Researcher: The target is a bacterial nucleotidyltransferase, and the site is a mostly helical surface with both hydrophobic and charged side chains. The design is an 84-residue minibinder.

Target sequence: MKDVLEYSLKKLKDACKKLEEGVKQAKDELDKDGVIQRFEFTFELLWKALKIYLEYQGIIVKTPRDSFIEAFRTNLISDEKIFLDMLEDRNNTAHIYDKVTSEKIFNRIKKTYTPEIIKIVDKLKTEIKIY

Starting binder: DINRILSAEEIREFVRLFFDEDDEEFRTTLDLILEFDKSIGGRLTVEQFYTAILIILNGDSDEFFDEEELEIAERFREILRRHQ

Predicted structure:
């Protein structure tokens, strides 16, 4: 269990680094679409890493929503609202047919989601080292 | 750690971390991973397991794989091609 969790965090950290790089470098619509795609993958890795960590602590969760709620209850995150907003945007990325919606999601990824994902990755690294 | 060899029991337990046991995708994924394990002599490592899982979750994207993971991915994709 612990070695799968450690590998999961390694991949999440790598994905988060690529997301951060994309956010910093994005200039045109193709770049921004690439960032949205990186966010989708990073989000998947994030909630799976949380699920694995929570199960390592004896807490079973089966959905992204429950993973964020339990992360809040166990003090991994201080505000689950941002992560529930990520879930809503992640669910909506399959339905992006217009530039305005794509731009709004990109801006939330850049300004809010990427920094918050970095914070929880750092928190998880600290928690795993303690145990 | 990434080089630790997983037992068949651990493979089942770890597939459950990524796929709900109640979903058909759990059984399909488990069967593919066990076939992958068998193809390499029952010596599936954590790295090989996780790389196979990422292919199932993310499809054709190699963007997130390093060179060692790309070699693993090619071997696992041979398994996937047999099931088309």

Modeller: Every structure and every change in binding here comes from computation, not from measurement.

Researcher: Binder E69, in helix 4, hydrogen-bonds to target Y7 and forms a salt bridge with target K11. What does E69W do?

Modeller: It is predicted to bind worse than the starting design, which remains the current lead. The tryptophan finds no lasting partner, and losing the carboxylate's two polar interactions is the likely cost.

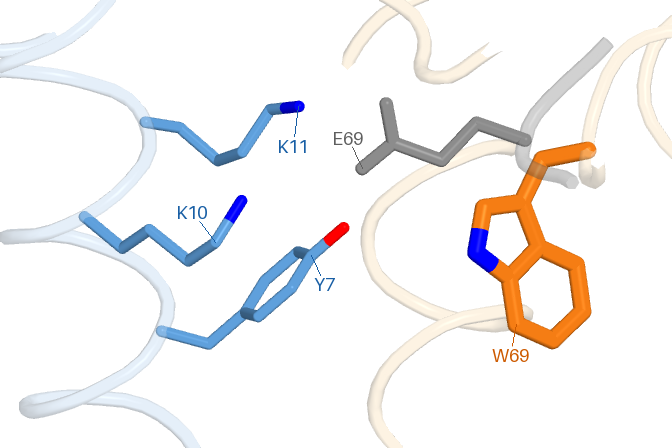
E69W beside target Y7, K10 and K11, with the old side chain gray, the new one orange and target residues blue. Dashes in these pictures mark polar contacts in a single prediction; the text goes by what most predictions agree on, which may be fewer bonds.

Researcher: Binder F18, in helix 1, rests against target K48 and I52, with a backbone hydrogen bond to that lysine. What about F18Q?

Modeller: Predicted affinity decreases. Glutamine keeps the backbone bond but loses the packing, which suggests that the isoleucine and the lysine's hydrocarbon stem need a nonpolar partner.

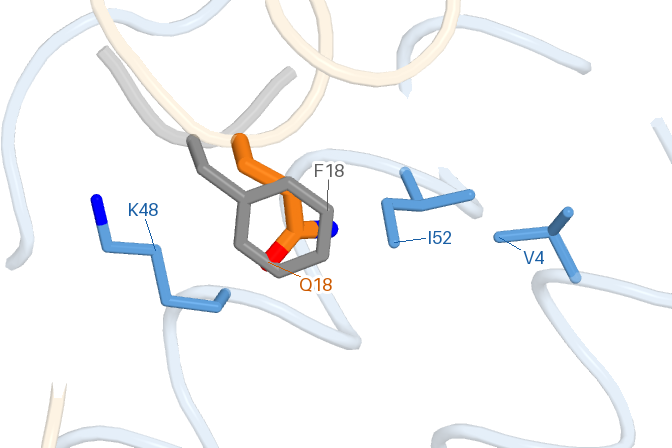
F18Q with target V4, K48 and I52.

Researcher: Take D1E+E47I+E69I. Binder D1 grazes target D3 and E6, binder E47 lies against target Y7, and binder E69 links target Y7 and K11.

Modeller: The calculation disfavors this mutant. Binder E1 stays peripheral and I47 still meets target Y7, but I69 holds no stable contact. That echoes E69W, although the three effects cannot be separated.

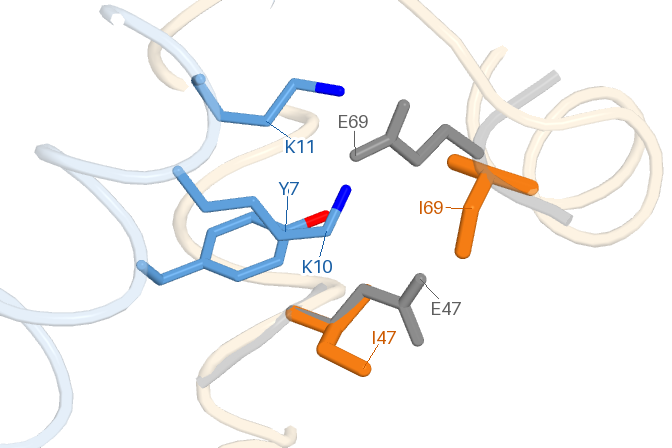
E69I and E47I with target Y7, K10 and K11.

Researcher: And D37H, in helix 2, where the aspartate has no persistent contact with the target?

Modeller: It is predicted to be tolerated, with little change, and is not kept. Histidine does not engage the target either, probably because the position lies outside the interface.

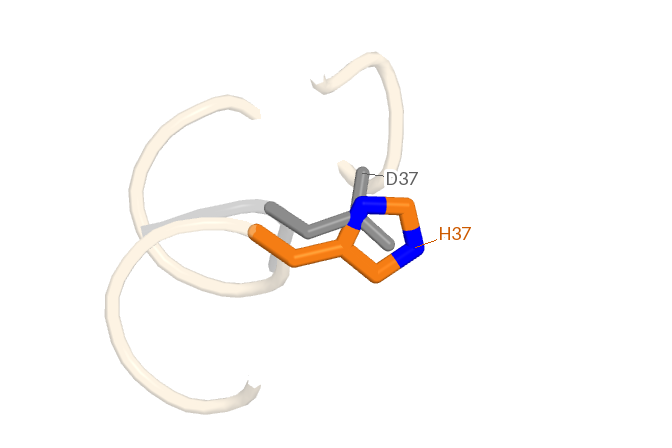
D37H, with no target residue near enough to draw.

Researcher: In R4H+L17Q+F65Q, the old arginine pairs with target D3, the leucine contacts target M1 and I52, and the phenylalanine brushes target K11. What happens?

Modeller: The mutant is predicted to bind far worse. It has no reliable placement on the target, so its contacts cannot be read. Removing a salt bridge and a hydrophobic contact together could be responsible.

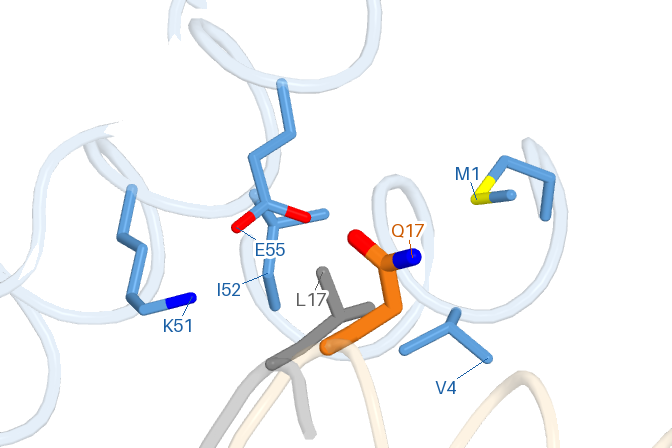
L17Q with target M1, V4, K51, I52 and E55.

Researcher: How about I2V+L17G+F64Q? Binder I2 touches target Y7, and binder L17 touches target M1 and I52. Binder F64, in a loop, covers target A15, K18 and F41 and makes a backbone hydrogen bond to target K11.

Modeller: This is predicted to be severely damaging, again without a trustworthy bound arrangement. All three substitutions remove nonpolar surface. Both this mutant and the previous one replace binder L17, which makes it a suspect, but neither isolates it.

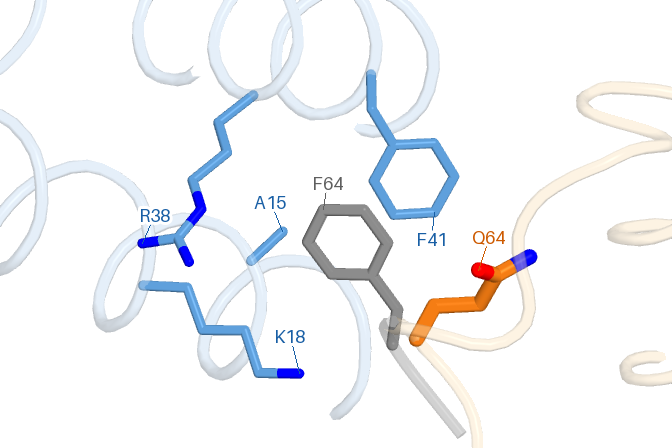
F64Q with target A15, K18, R38 and F41.

Researcher: Binder Y50, in helix 3, lies across target Y7, S8 and K11 and hydrogen-bonds to the serine. What does Y50I give?

Modeller: Predicted affinity increases, and this becomes the current lead. Isoleucine touches only target Y7, but binder R16 and L17 gain backbone hydrogen bonds to target K51, and binder F18 reaches target V4. The smaller side chain may let helix 1 settle more closely, outweighing the local losses.

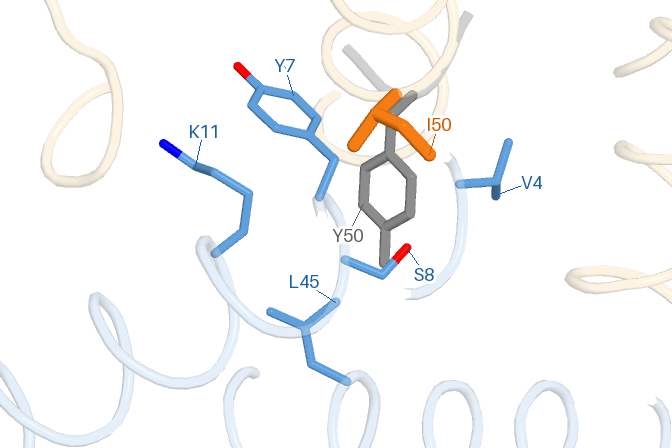
Y50I with target V4, Y7, S8, K11 and L45.

Researcher: Binder D20, in a loop, only skims target K62. What of D20E?

Modeller: Predicted binding is about the same, so the current lead stands. The longer glutamate forms a salt bridge with target K51 and leans on target K62. Exposed charge pairs often barely repay the cost of shedding water, which may apply here.

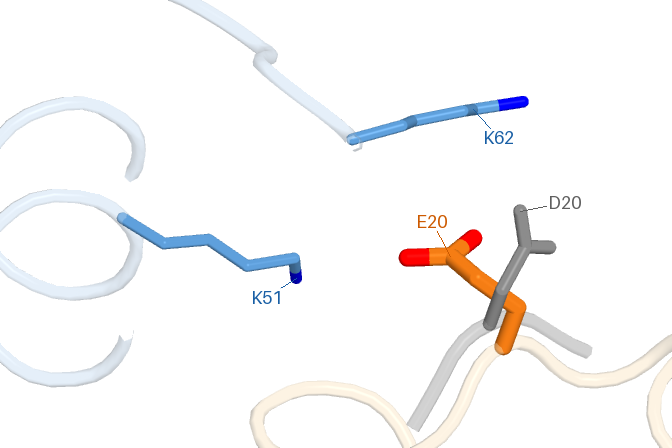
D20E with target K51 and K62.

Researcher: What about E69M, replacing the glutamate that bonds to target Y7 and K11?

Modeller: The calculation strongly disfavors it, and no dependable complex emerges. Methionine is similarly flexible but uncharged. Together with the tryptophan and isoleucine mutants, this points to a need for the carboxylate.

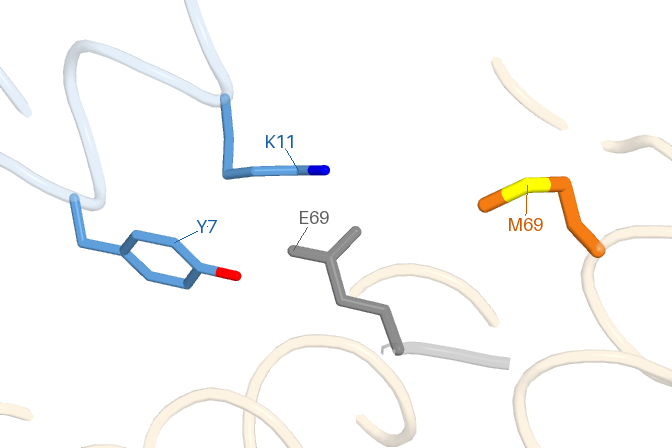
E69M laid onto the earlier design's pose, with target Y7 and K11.

Researcher: Binder F18 now contacts target V4, K48 and I52 and retains its backbone bond. How does F18Y fare?

Modeller: It is predicted to be neutral and is not carried forward. Tyrosine keeps the backbone bond and the packing on target K48 and I52, and trades the target V4 contact for a hydrogen bond to target S8. Given F18Q, the ring seems to be what matters.

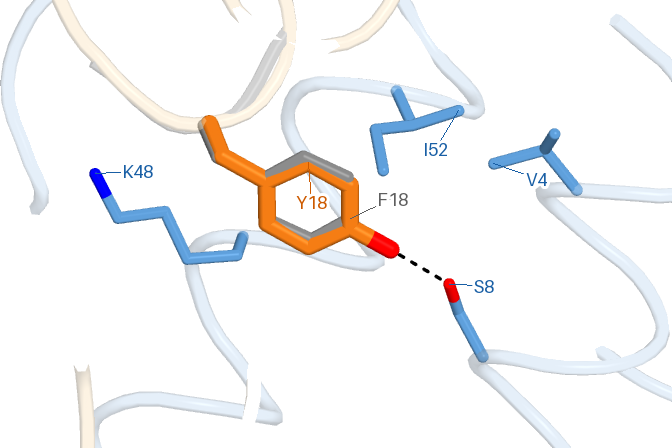
F18Y with target V4, S8, K48 and I52.

Researcher: Consider I2L+R16Y+L54I. The original isoleucine meets target Y7, the arginine's backbone bonds to target K51, and the leucine sits among target K11, F41 and L45.

Modeller: This mutant is predicted to bind worse. Binder L2 and Y16 preserve those contacts, while binder I54 loses target L45. Branching nearer the backbone may fit that patch less well, though the other substitutions could contribute.

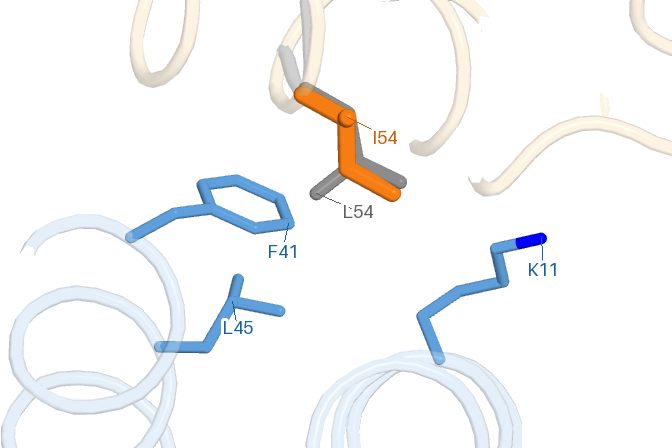
L54I with target K11, F41 and L45.

Researcher: And F64Y, where the ring covers target A15, K18 and F41 and the backbone bonds to target K11?

Modeller: It is predicted to be advantageous and joins Y50I in the current lead. Tyrosine keeps the same contacts, while neighboring binder E63 gains a backbone hydrogen bond to target K18. The loop may sit better, but the tyrosine's own contacts do not explain the gain.

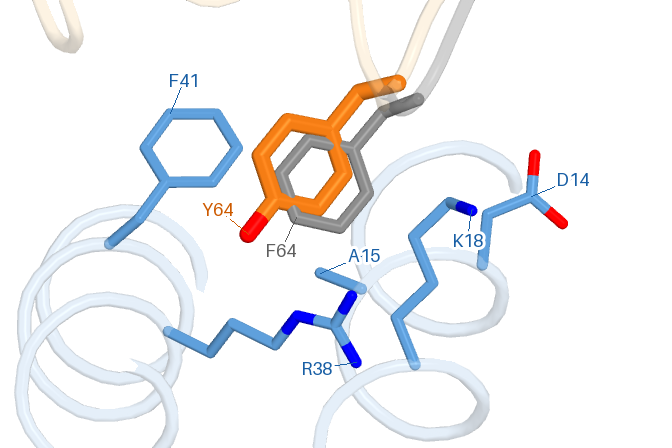
F64Y with target D14, A15, K18, R38 and F41.

Researcher: What about I50F+Y64F+E74R? Binder I50 touches target Y7, binder Y64 has the contacts just described, and binder E74 has no steady partner.

Modeller: Predicted affinity decreases. Binder F64 keeps its contacts and R74 stays unengaged. Binder F50 spreads over target V4, Y7, S8 and K11, yet contacts elsewhere with target V4, L45 and K51 disappear. A ring there may prop the surfaces apart, but undoing F64Y could itself explain the decline.

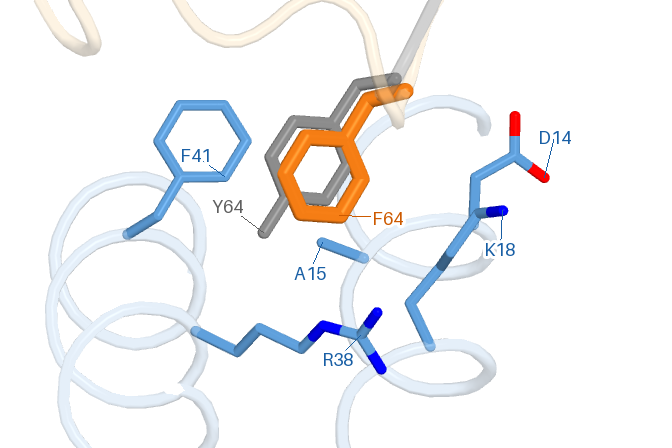
Y64F with target D14, A15, K18, R38 and F41.

Researcher: Binder D22, in a loop, makes glancing contact with target K62. Does D22R matter?

Modeller: Predicted affinity is essentially unchanged, and the aspartate stays. Arginine also just grazes that lysine, so charge at this edge seems to count for little.

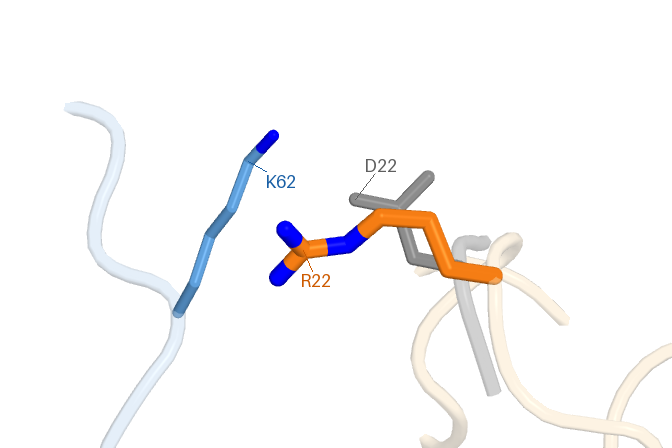
D22R with target K62.

Researcher: Take D1K+N58Y+Y64L. The aspartate brushes target D3, the asparagine rests on target F41, and the old tyrosine covers target A15, K18 and F41.

Modeller: The combination is disfavored by the calculation. Binder K1 has no stable contact, and binder Y58 adds target E44. Binder L64 keeps its backbone bond and target F41 but loses target A15 and K18. Leucine may be too small to span that patch, although its effect is not isolated.

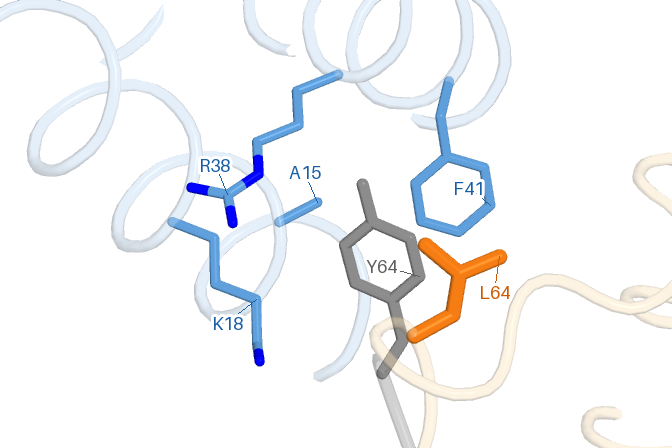
Y64L with target A15, K18, R38 and F41.

Researcher: How does D1N+F14Y+S39E compare? Binder D1 brushes target D3, binder F14 in helix 1 lies against target M1 and V4, and binder S39 has no regular contact.

Modeller: It is predicted to bind better, and all three substitutions enter the current lead. Binder Y14 keeps the packing and adds a hydrogen bond to the backbone of target M1. Binder N1 and E39 gain nothing visible, so the hydroxyl is a plausible but unproven cause.

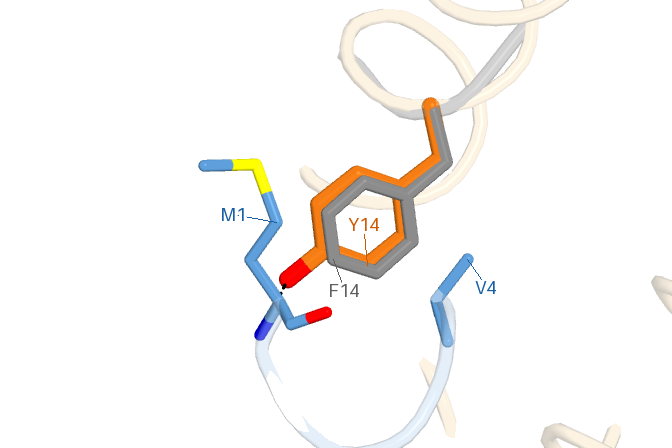
F14Y with target M1 and V4.

Researcher: And Y14M, replacing that tyrosine against target M1 and V4?

Modeller: It is predicted to be damaging. Methionine still touches both residues, but the hydrogen bond goes, and binder L17 loses target M1. This supports a role for the tyrosine, through its hydroxyl, its ring or both.

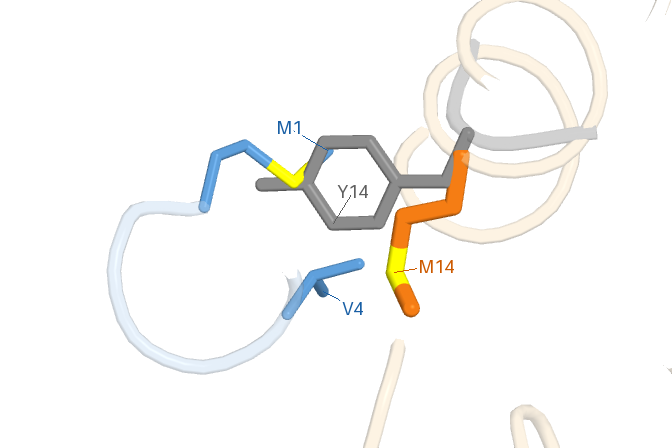
Y14M with target M1 and V4.

Researcher: Which design is best overall?

Modeller: The one carrying D1N+F14Y+S39E+Y50I+F64Y. It is predicted to bind far better than the start, with a confidently modelled interface.

Final binder: NINRILSAEEIREYVRLFFDEDDEEFRTTLDLILEFDKEIGGRLTVEQFITAILIILNGDSDEYFDEEELEIAERFREILRRHQ

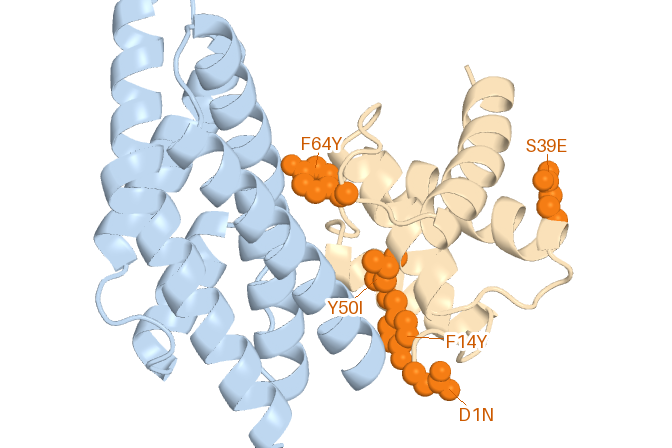
The whole final complex, with the target pale blue, the binder pale orange and side chains that differ from the start as orange spheres.

Researcher: What does this target want from a binder?

Modeller: The predictions favor glutamate at binder position 69, facing target Y7 and K11, and compact isoleucine over tyrosine at binder 50. They favor an aromatic ring at binder 18, against target K48 and I52, and tyrosines at binder 14, by target M1 and V4, and at binder 64, over target A15, K18 and F41. Leucines at binder 17 and 54 look worth keeping, though that evidence comes only from combined substitutions.

On the binder, the predictions argue against a hydrophobic residue at 69, glutamine at 18, methionine at 14, and probably a bulky ring at 50 or loss of the ring at 64. The substitutions at peripheral positions 20, 22 and 37 make little computed difference. An added contact does not guarantee better predicted binding, so judge each side chain by how the whole interface fits around it.